# Side-chain substitutions in a nanobody directed at a FixH family protein

The site on this FixH family protein poses a mixed chemical problem. Built mostly from loops, it places greasy methionines and small alanines beside positively charged arginines, so a binder must cover nonpolar surface while accommodating charge. The binder is a 122-residue nanobody. All structures and outcomes here are inferred from computational predictions, not measured.

Target sequence: MVVSEPDPAYDVELQDIPSTRVIAYRLAVTRNGEPVTGAQVCLSADMTGMSAMGVTDDAVEVDTGIYEVAVRFAMAGPWDGTVLVSEGGAEPIAVPLSFDVSR

Starting nanobody: QVQLQESGGGLVQAGGSLRLSCAASGTTYGIYVMGWYRQAPGKERELVAGINSDGDTAYADSVKGRFTISRDNAKNTVYLQMNSLKPEDTAVYYCAVVVHDPADGIPVGDYWGQGTQVTVSS

Backbone model:
Amino acid sequence: MVVSEPDPAYDVELQDIPSTRVIAYRLAVTRNGEPVTGAQVCLSADMTGMSAMGVTDDAVEVDTGIYEVAVRFAMAGPWDGTVLVSEGGAEPIAVPLSFDVSR
Amino acid sequence: QVQLQESGGGLVQAGGSLRLSCAASGTTYGIYVMGWYRQAPGKERELVAGINSDGDTAYADSVKGRFTISRDNAKNTVYLQMNSLKPEDTAVYYCAVVVHDPADGIPVGDYWGQGTQVTVSS
């Protein structure tokens, strides 16, 4: 029911090259350039122009502001994702993330 | 290690049909995803359709309603039924599979066929 609101102060950087051969990926989450620690972070992504075989995972913080997800990208090509970030149980904000998944 | 044997390509008139097949062999690992990519002259390779081990499917918007992907798990074979073919479907079609270790789901490898030509004449 409640829609996640975008917030331009947040930024997410995917720190690993997405690949069909790799399952663990680090996301650096910042707010106004500062690491966001202790947040609930979730990645969801689908192949661009396709409507199934997407991925979703709740991240684990592995270093200050660095969150790790375990996902298996089904096929190589362009993907569109959304990272949801919630601090202190607040409504999640959505950060769009587009990337190419390699072989 | 993993061998992919593609068949079913060829020349067909617009409005016609073709059925591509790709049989995978040479592995004791699980085949997680099977699918098809295509590459037309002067264009980038694009995903056409995929099917996972649970039977979930995905299709590029340009082929929805015309192409159907299926797999026969007993034969480790993926099929692409291509109906209502258009000249724009002309491309080399590549079979692809993603293989996982069944014990932990960790990707083992990603394998591609040599491609089969599909030519749709007007």

Numbering is sequential along each chain, not by an antibody scheme. Substitutions are always in the binder, and each mutant is made from, and compared with, the best design so far.

Initially, binder Val33, Tyr37, Leu47 and Ala58 cover a nonpolar patch that includes target Met47, Met50, Met53 and Met75. The binder's third complementarity-determining loop (CDR3) reaches target Arg21, Arg72 and Arg103.

## Asp56 to Trp, Pro107 to Gln

Consider this pair: predicted affinity is lowered. Binder Asp56 only grazes target Met53, while Pro107 rests on target Arg21 and Ile23. The mutant has no reliable pose, perhaps because glutamine gives up proline's rigidity and nonpolar packing.

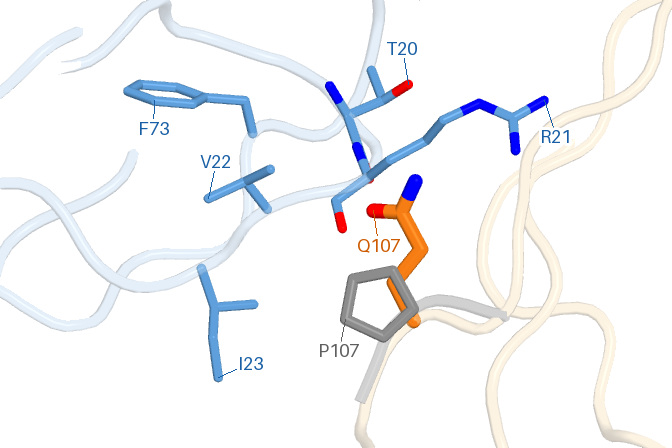
Pro107 to Gln overlaid on the earlier pose near target Arg21 and Ile23, with the old side chain gray, the new one orange and target residues blue. In every panel, a dashed line is a polar contact in that particular model; a bond that most other predictions lack is treated as absent in the text.

## Met34 to Trp, Tyr59 to Thr, Asp110 to Gln

This variant is predicted to bind less strongly and cannot be placed with confidence. Binder Met34 and Tyr59 make little or no contact, whereas Asp110 forms a salt bridge with target Arg103. Neutral glutamine cannot keep that bridge, but any of the substitutions could be responsible.

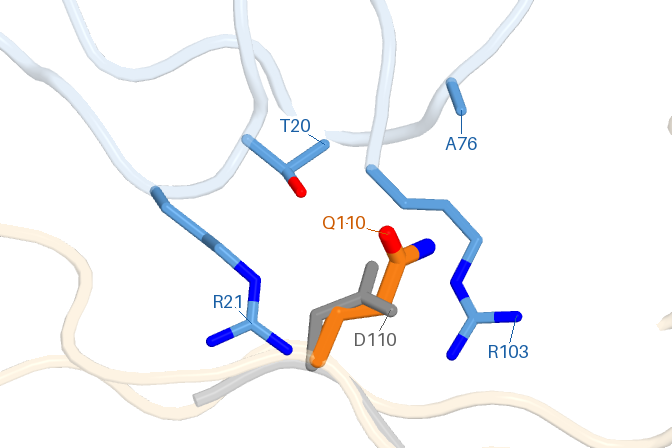
Asp110 to Gln overlaid on the earlier pose near target Thr20, Ala76 and Arg103.

## Gly35 to Val, Asp56 to Phe

After these substitutions, predicted affinity is lower and the pose uncertain. Binder Gly35 and Asp56 lightly touch target Met75 and Met53, respectively. Nonpolar groups should suit methionine, but there may be no room for a branched side chain at position 35.

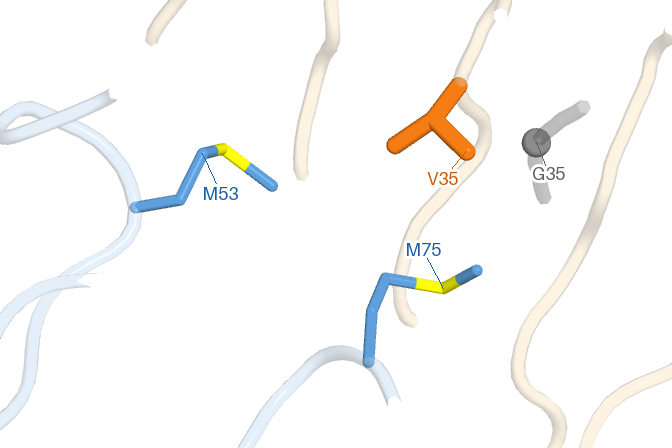
Gly35 to Val near target Met53 and Met75.

## Ala103 to Val

This substitution leaves the modelled complex about as stable. Neither residue makes lasting contact from this CDR3 position, so the added nonpolar surface has nothing to cover.

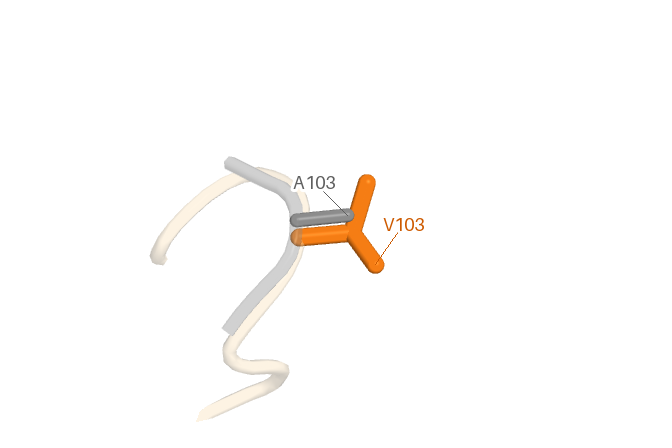
Ala103 to Val, with no target residue close enough to draw.

## Tyr32 to Met, Asp56 to Leu

The binder bearing this pair is predicted to engage less tightly. Binder Tyr32 and Asp56 only brush target Arg72 and Met53, respectively, and the mutant has no dependable pose. Such marginal contacts do not explain the loss.

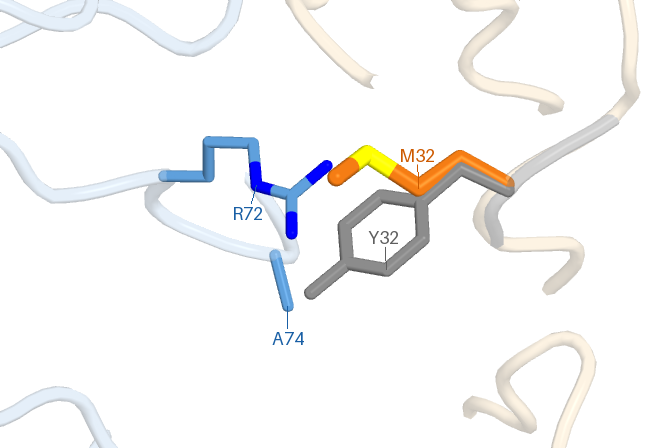
Tyr32 to Met overlaid on the earlier pose near target Arg72 and Ala74.

## Tyr32 to Ser, Asp56 to Trp

With this pair, predicted affinity is neither raised nor lowered appreciably. The binder adopts a different pose, in which Ser32 meets target Met75 and Trp56 lies against target Arg72 and Ala74. Tryptophan can thus be accommodated at position 56, though here in another arrangement and without gain.

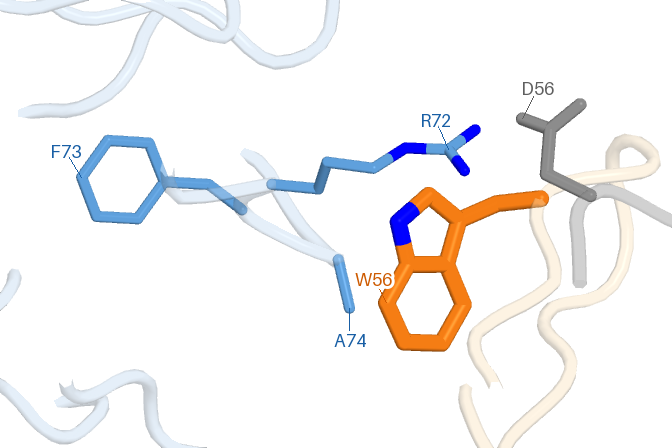
Asp56 to Trp near target Arg72, Phe73 and Ala74, with the old binder overlaid on the new pose.

## Thr57 to Ala

This variant is expected to bind about as strongly. Both residues skim target Ala52 and Met53, suggesting that the threonine hydroxyl contributes little.

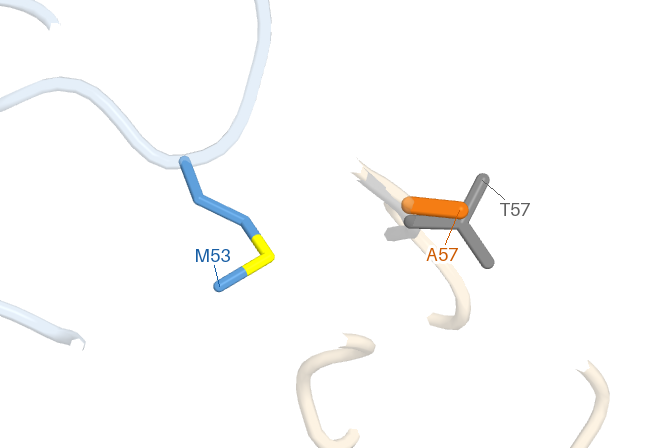
Thr57 to Ala near target Met53.

## Val98 to Phe, Gly109 to Lys

After these substitutions, modelled affinity is lower, with no convincing pose. Binder Val98 sits at the edge of target Thr20 and Ala74, and Gly109 near target Arg21. The ring may crowd the interface, or the arginine may repel lysine.

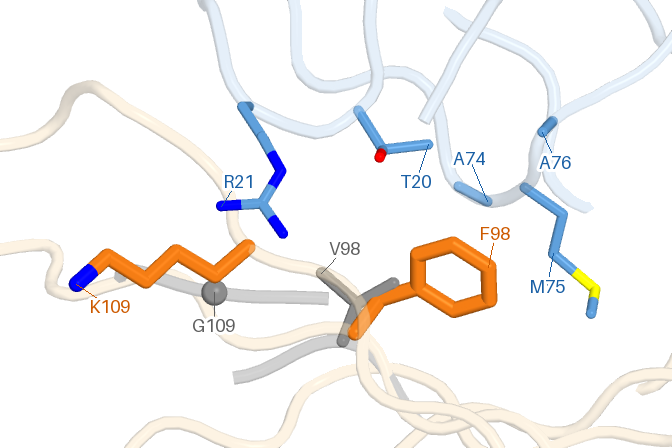
Val98 to Phe and Gly109 to Lys overlaid on the earlier pose near target Thr20, Arg21 and Ala74.

## His100 to Tyr, Asp110 to Leu

This pair destabilizes the predicted complex and leaves its geometry unresolved. Binder His100 hydrogen-bonds to target Arg72, and Asp110 pairs with target Arg103. Disturbing both polar contacts at once plausibly accounts for the loss.

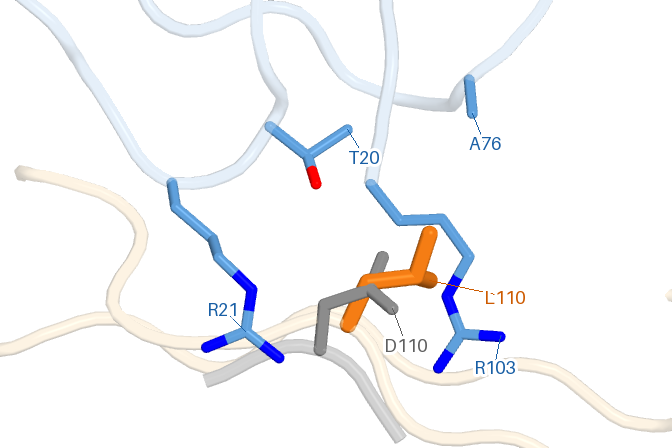
Asp110 to Leu overlaid on the earlier pose near target Thr20, Ala76 and Arg103.

## Gly35 to Asp, Asp56 to Arg, Gly109 to Trp

The binder bearing these is expected to engage less tightly, and its placement is uncertain. The original residues touch the target only lightly. Possible costs include a charge beside target Met75, added positive charge facing an arginine-rich surface, and bulk near target Arg21.

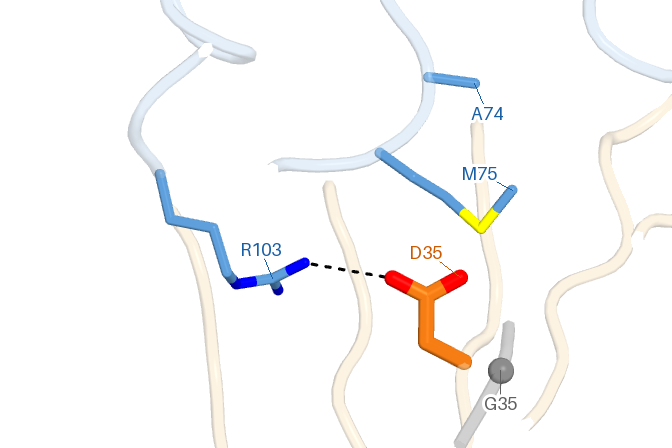
Gly35 to Asp near target Ala74, Met75 and Arg103.

## Thr57 to Ser

With serine, predicted affinity is essentially unchanged. Binder Thr57 is peripheral to target Ala52 and Met53, so losing a methyl group should matter little. The mutant's pose is unreliable, however, which makes this result tentative.

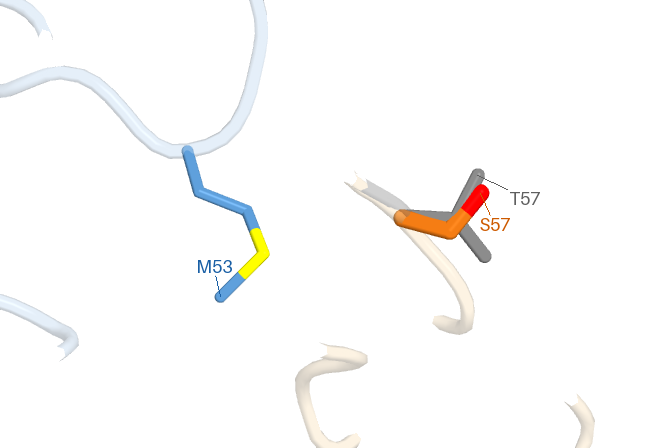
Thr57 to Ser near target Met53.

## Gly50 to Val, Thr57 to Glu, Gly105 to Asp

This variant is predicted to bind about as strongly. Binder Val50 packs against target Met53 and Met75, which glycine hardly reached, while Glu57 stays peripheral. Asp105 replaces a backbone hydrogen bond to target Arg72 with a salt bridge, and binder Asn52 takes over Val33's contact with target Met53. The new contacts look suitable but bring no net gain.

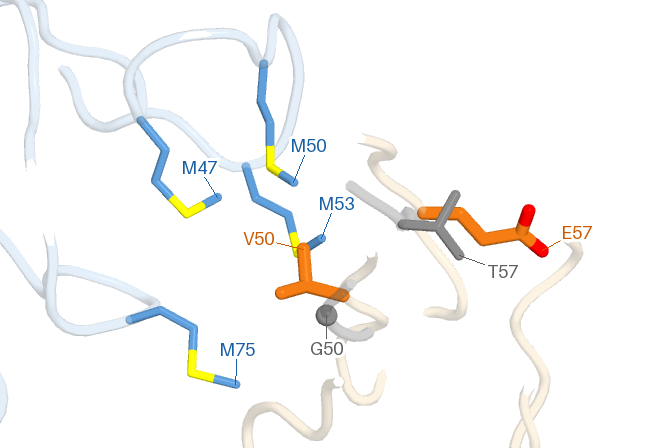
Gly50 to Val and Thr57 to Glu near target Met47, Met50, Met53 and Met75.

## Gly105 to Arg, Pro107 to Ile

After these substitutions, computed affinity is lower and no pose is well supported. Binder Gly105 hydrogen-bonds through its backbone to target Arg72, so arginine here may meet repulsion. Replacing Pro107 may also loosen the loop over target Arg21 and Ile23.

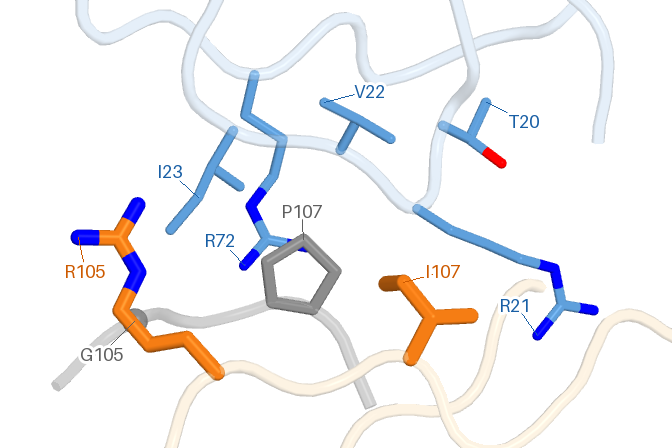
Gly105 to Arg and Pro107 to Ile overlaid on the earlier pose near target Arg21, Ile23 and Arg72.

## Gly50 to Ala, His100 to Asp, Asp110 to Gln

This combination greatly stabilizes the predicted complex and is carried forward. Binder Ala50 packs against target Met53 and Met75, and Asp100 forms a salt bridge with target Arg72 in place of histidine's hydrogen bond. Gln110 gives up the salt bridge to target Arg103 but still lies against it. Its backbone now hydrogen-bonds to target Thr20, and its side chain to the backbone of target Ala76.

Binder Val98 also settles onto target Thr20 and Met75, and Pro107 onto target Arg72, suggesting a better-seated CDR3. No single substitution can be credited; Gln110 also appeared in a mutant predicted to bind less strongly.

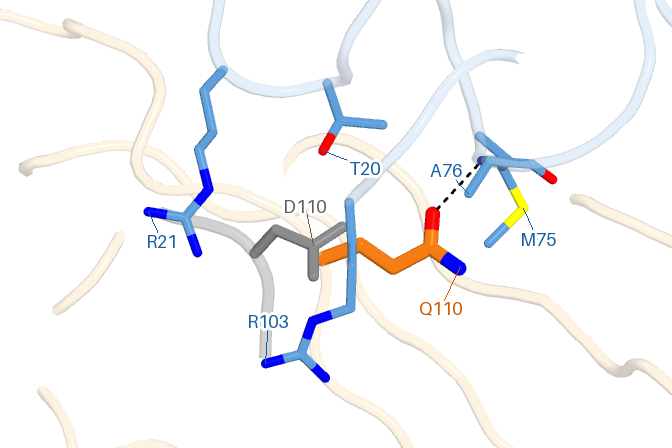
Asp110 to Gln near target Thr20, Arg21, Ala76 and Arg103.

## Asp100 to Glu

The binder bearing glutamate is predicted to engage about as tightly, so aspartate stays. The salt bridge to target Arg72 persists, and the backbone of binder Gly105 again hydrogen-bonds to that arginine. Either length of acidic side chain appears to serve.

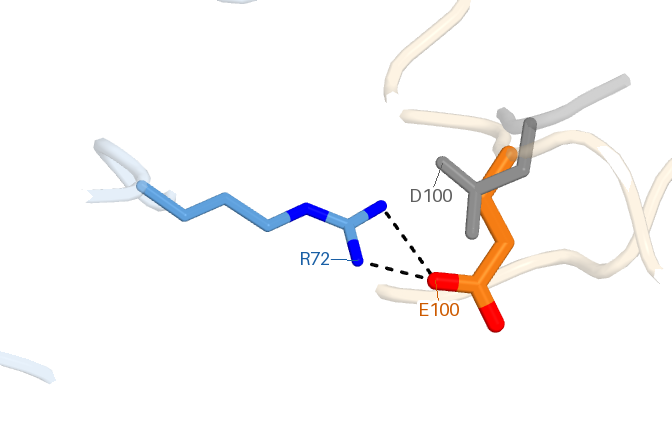
Asp100 to Glu near target Arg72.

## Val33 to Pro

With proline, predicted affinity is sharply lowered and the pose is no longer defined. Binder Val33 lies against target Met53, Ala74 and Met75. Proline is also nonpolar, but it lacks a backbone NH and restricts the chain, probably distorting this central contact.

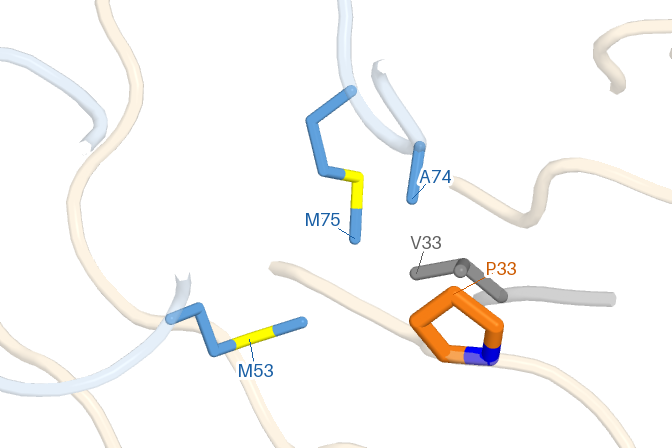
Val33 to Pro near target Met53, Ala74 and Met75.

## Asn52 to Phe

This variant is predicted to bind more strongly and is carried forward. Binder Asn52 contacts target Met53; phenylalanine covers target Ala74 as well, and binder Tyr32 now reaches that alanine too. An aromatic ring likely suits this nonpolar surface better than an amide, outweighing the lost contacts of binder Val33 with target Met53 and binder Trp112 with target Arg103.

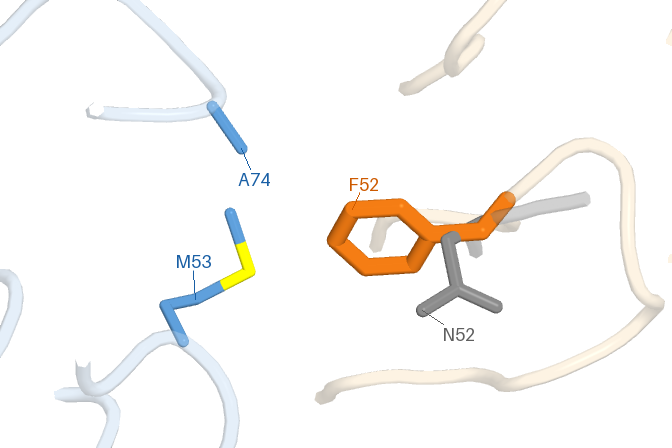
Asn52 to Phe near target Met53 and Ala74.

## Met34 to Trp, Asp56 to Ser

After these substitutions, predicted affinity is higher, and both are kept. Binder residue 34 only grazes target Met75 before and after, and residue 56 makes no lasting contact. The contacts do not explain the gain or show which substitution supplies it.

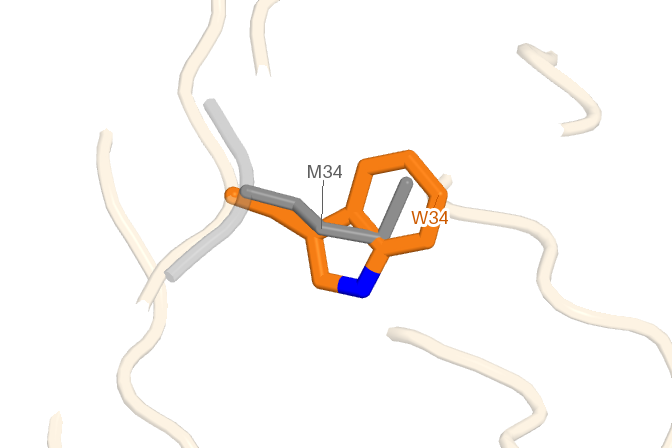
Met34 to Trp, with no target residue close enough to draw.

## Tyr32 to Phe, Phe52 to Val, Gln110 to Ile

This combination strongly destabilizes the modelled complex. Binder Phe32 keeps tyrosine's packing on target Arg72 and Ala74, but Val52 loses Ala74 and scarcely reaches target Met53. Ile110 still touches target Arg103 but loses the hydrogen bonds to target Thr20 and Ala76. Binder Leu47 and Lys64 also lose contact with target Met53 and Ser51, respectively. Positions 52 and 110 are the likelier causes, though neither is isolated.

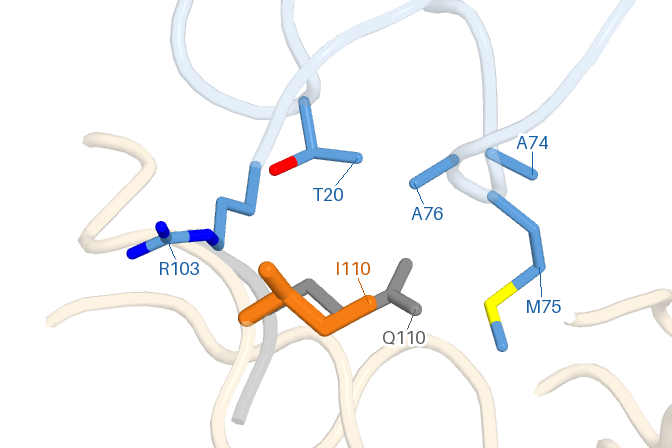
Gln110 to Ile near target Thr20, Ala76 and Arg103.

## The resulting design

The best design overall carries Met34 to Trp, Gly50 to Ala, Asn52 to Phe, Asp56 to Ser, His100 to Asp and Asp110 to Gln. It is predicted to bind far more strongly than the start, with a confidently modelled interface.

Final sequence: QVQLQESGGGLVQAGGSLRLSCAASGTTYGIYVWGWYRQAPGKERELVAAIFSDGSTAYADSVKGRFTISRDNAKNTVYLQMNSLKPEDTAVYYCAVVVDDPADGIPVGQYWGQGTQVTVSS

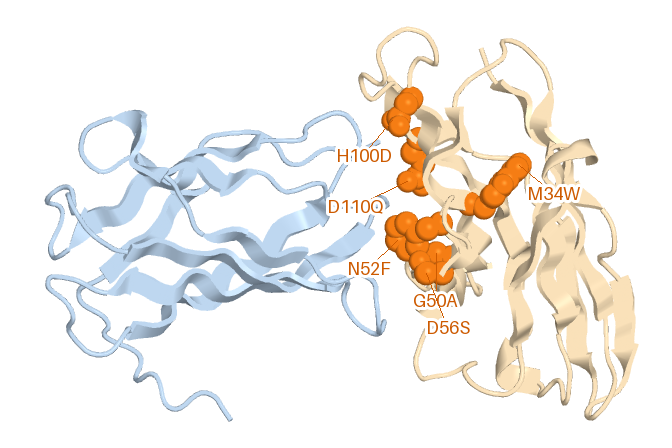
The final complex, with the target pale blue, the binder pale orange and side chains that differ from the start as orange spheres.

## What this target wants from a binder

The predictions favor nonpolar cover for the target's methionines and Ala74, supplied by binder Val33, Tyr37, Leu47, Ala58 and Val98, a small side chain at 50 and an aromatic ring at 52. Binder Tyr59, Asp61 and Lys64 edge this patch with hydrogen bonds to target Gly49 and Ser51.

In CDR3, they favor an acid at 100 facing target Arg72, proline at 107 against target Arg21 and Ile23, and glutamine at 110 bonding to target Thr20 and Ala76. A salt bridge to target Arg103 appears dispensable, and binder positions 57 and 103 tolerate the changes tried.

The clearest thing to avoid is proline at 33. Enlarging Gly35 or Gly109, replacing Pro107, adding positive charge near the target's arginines, shrinking Phe52 and making 110 hydrophobic are also disfavored, although each was tested only alongside other substitutions.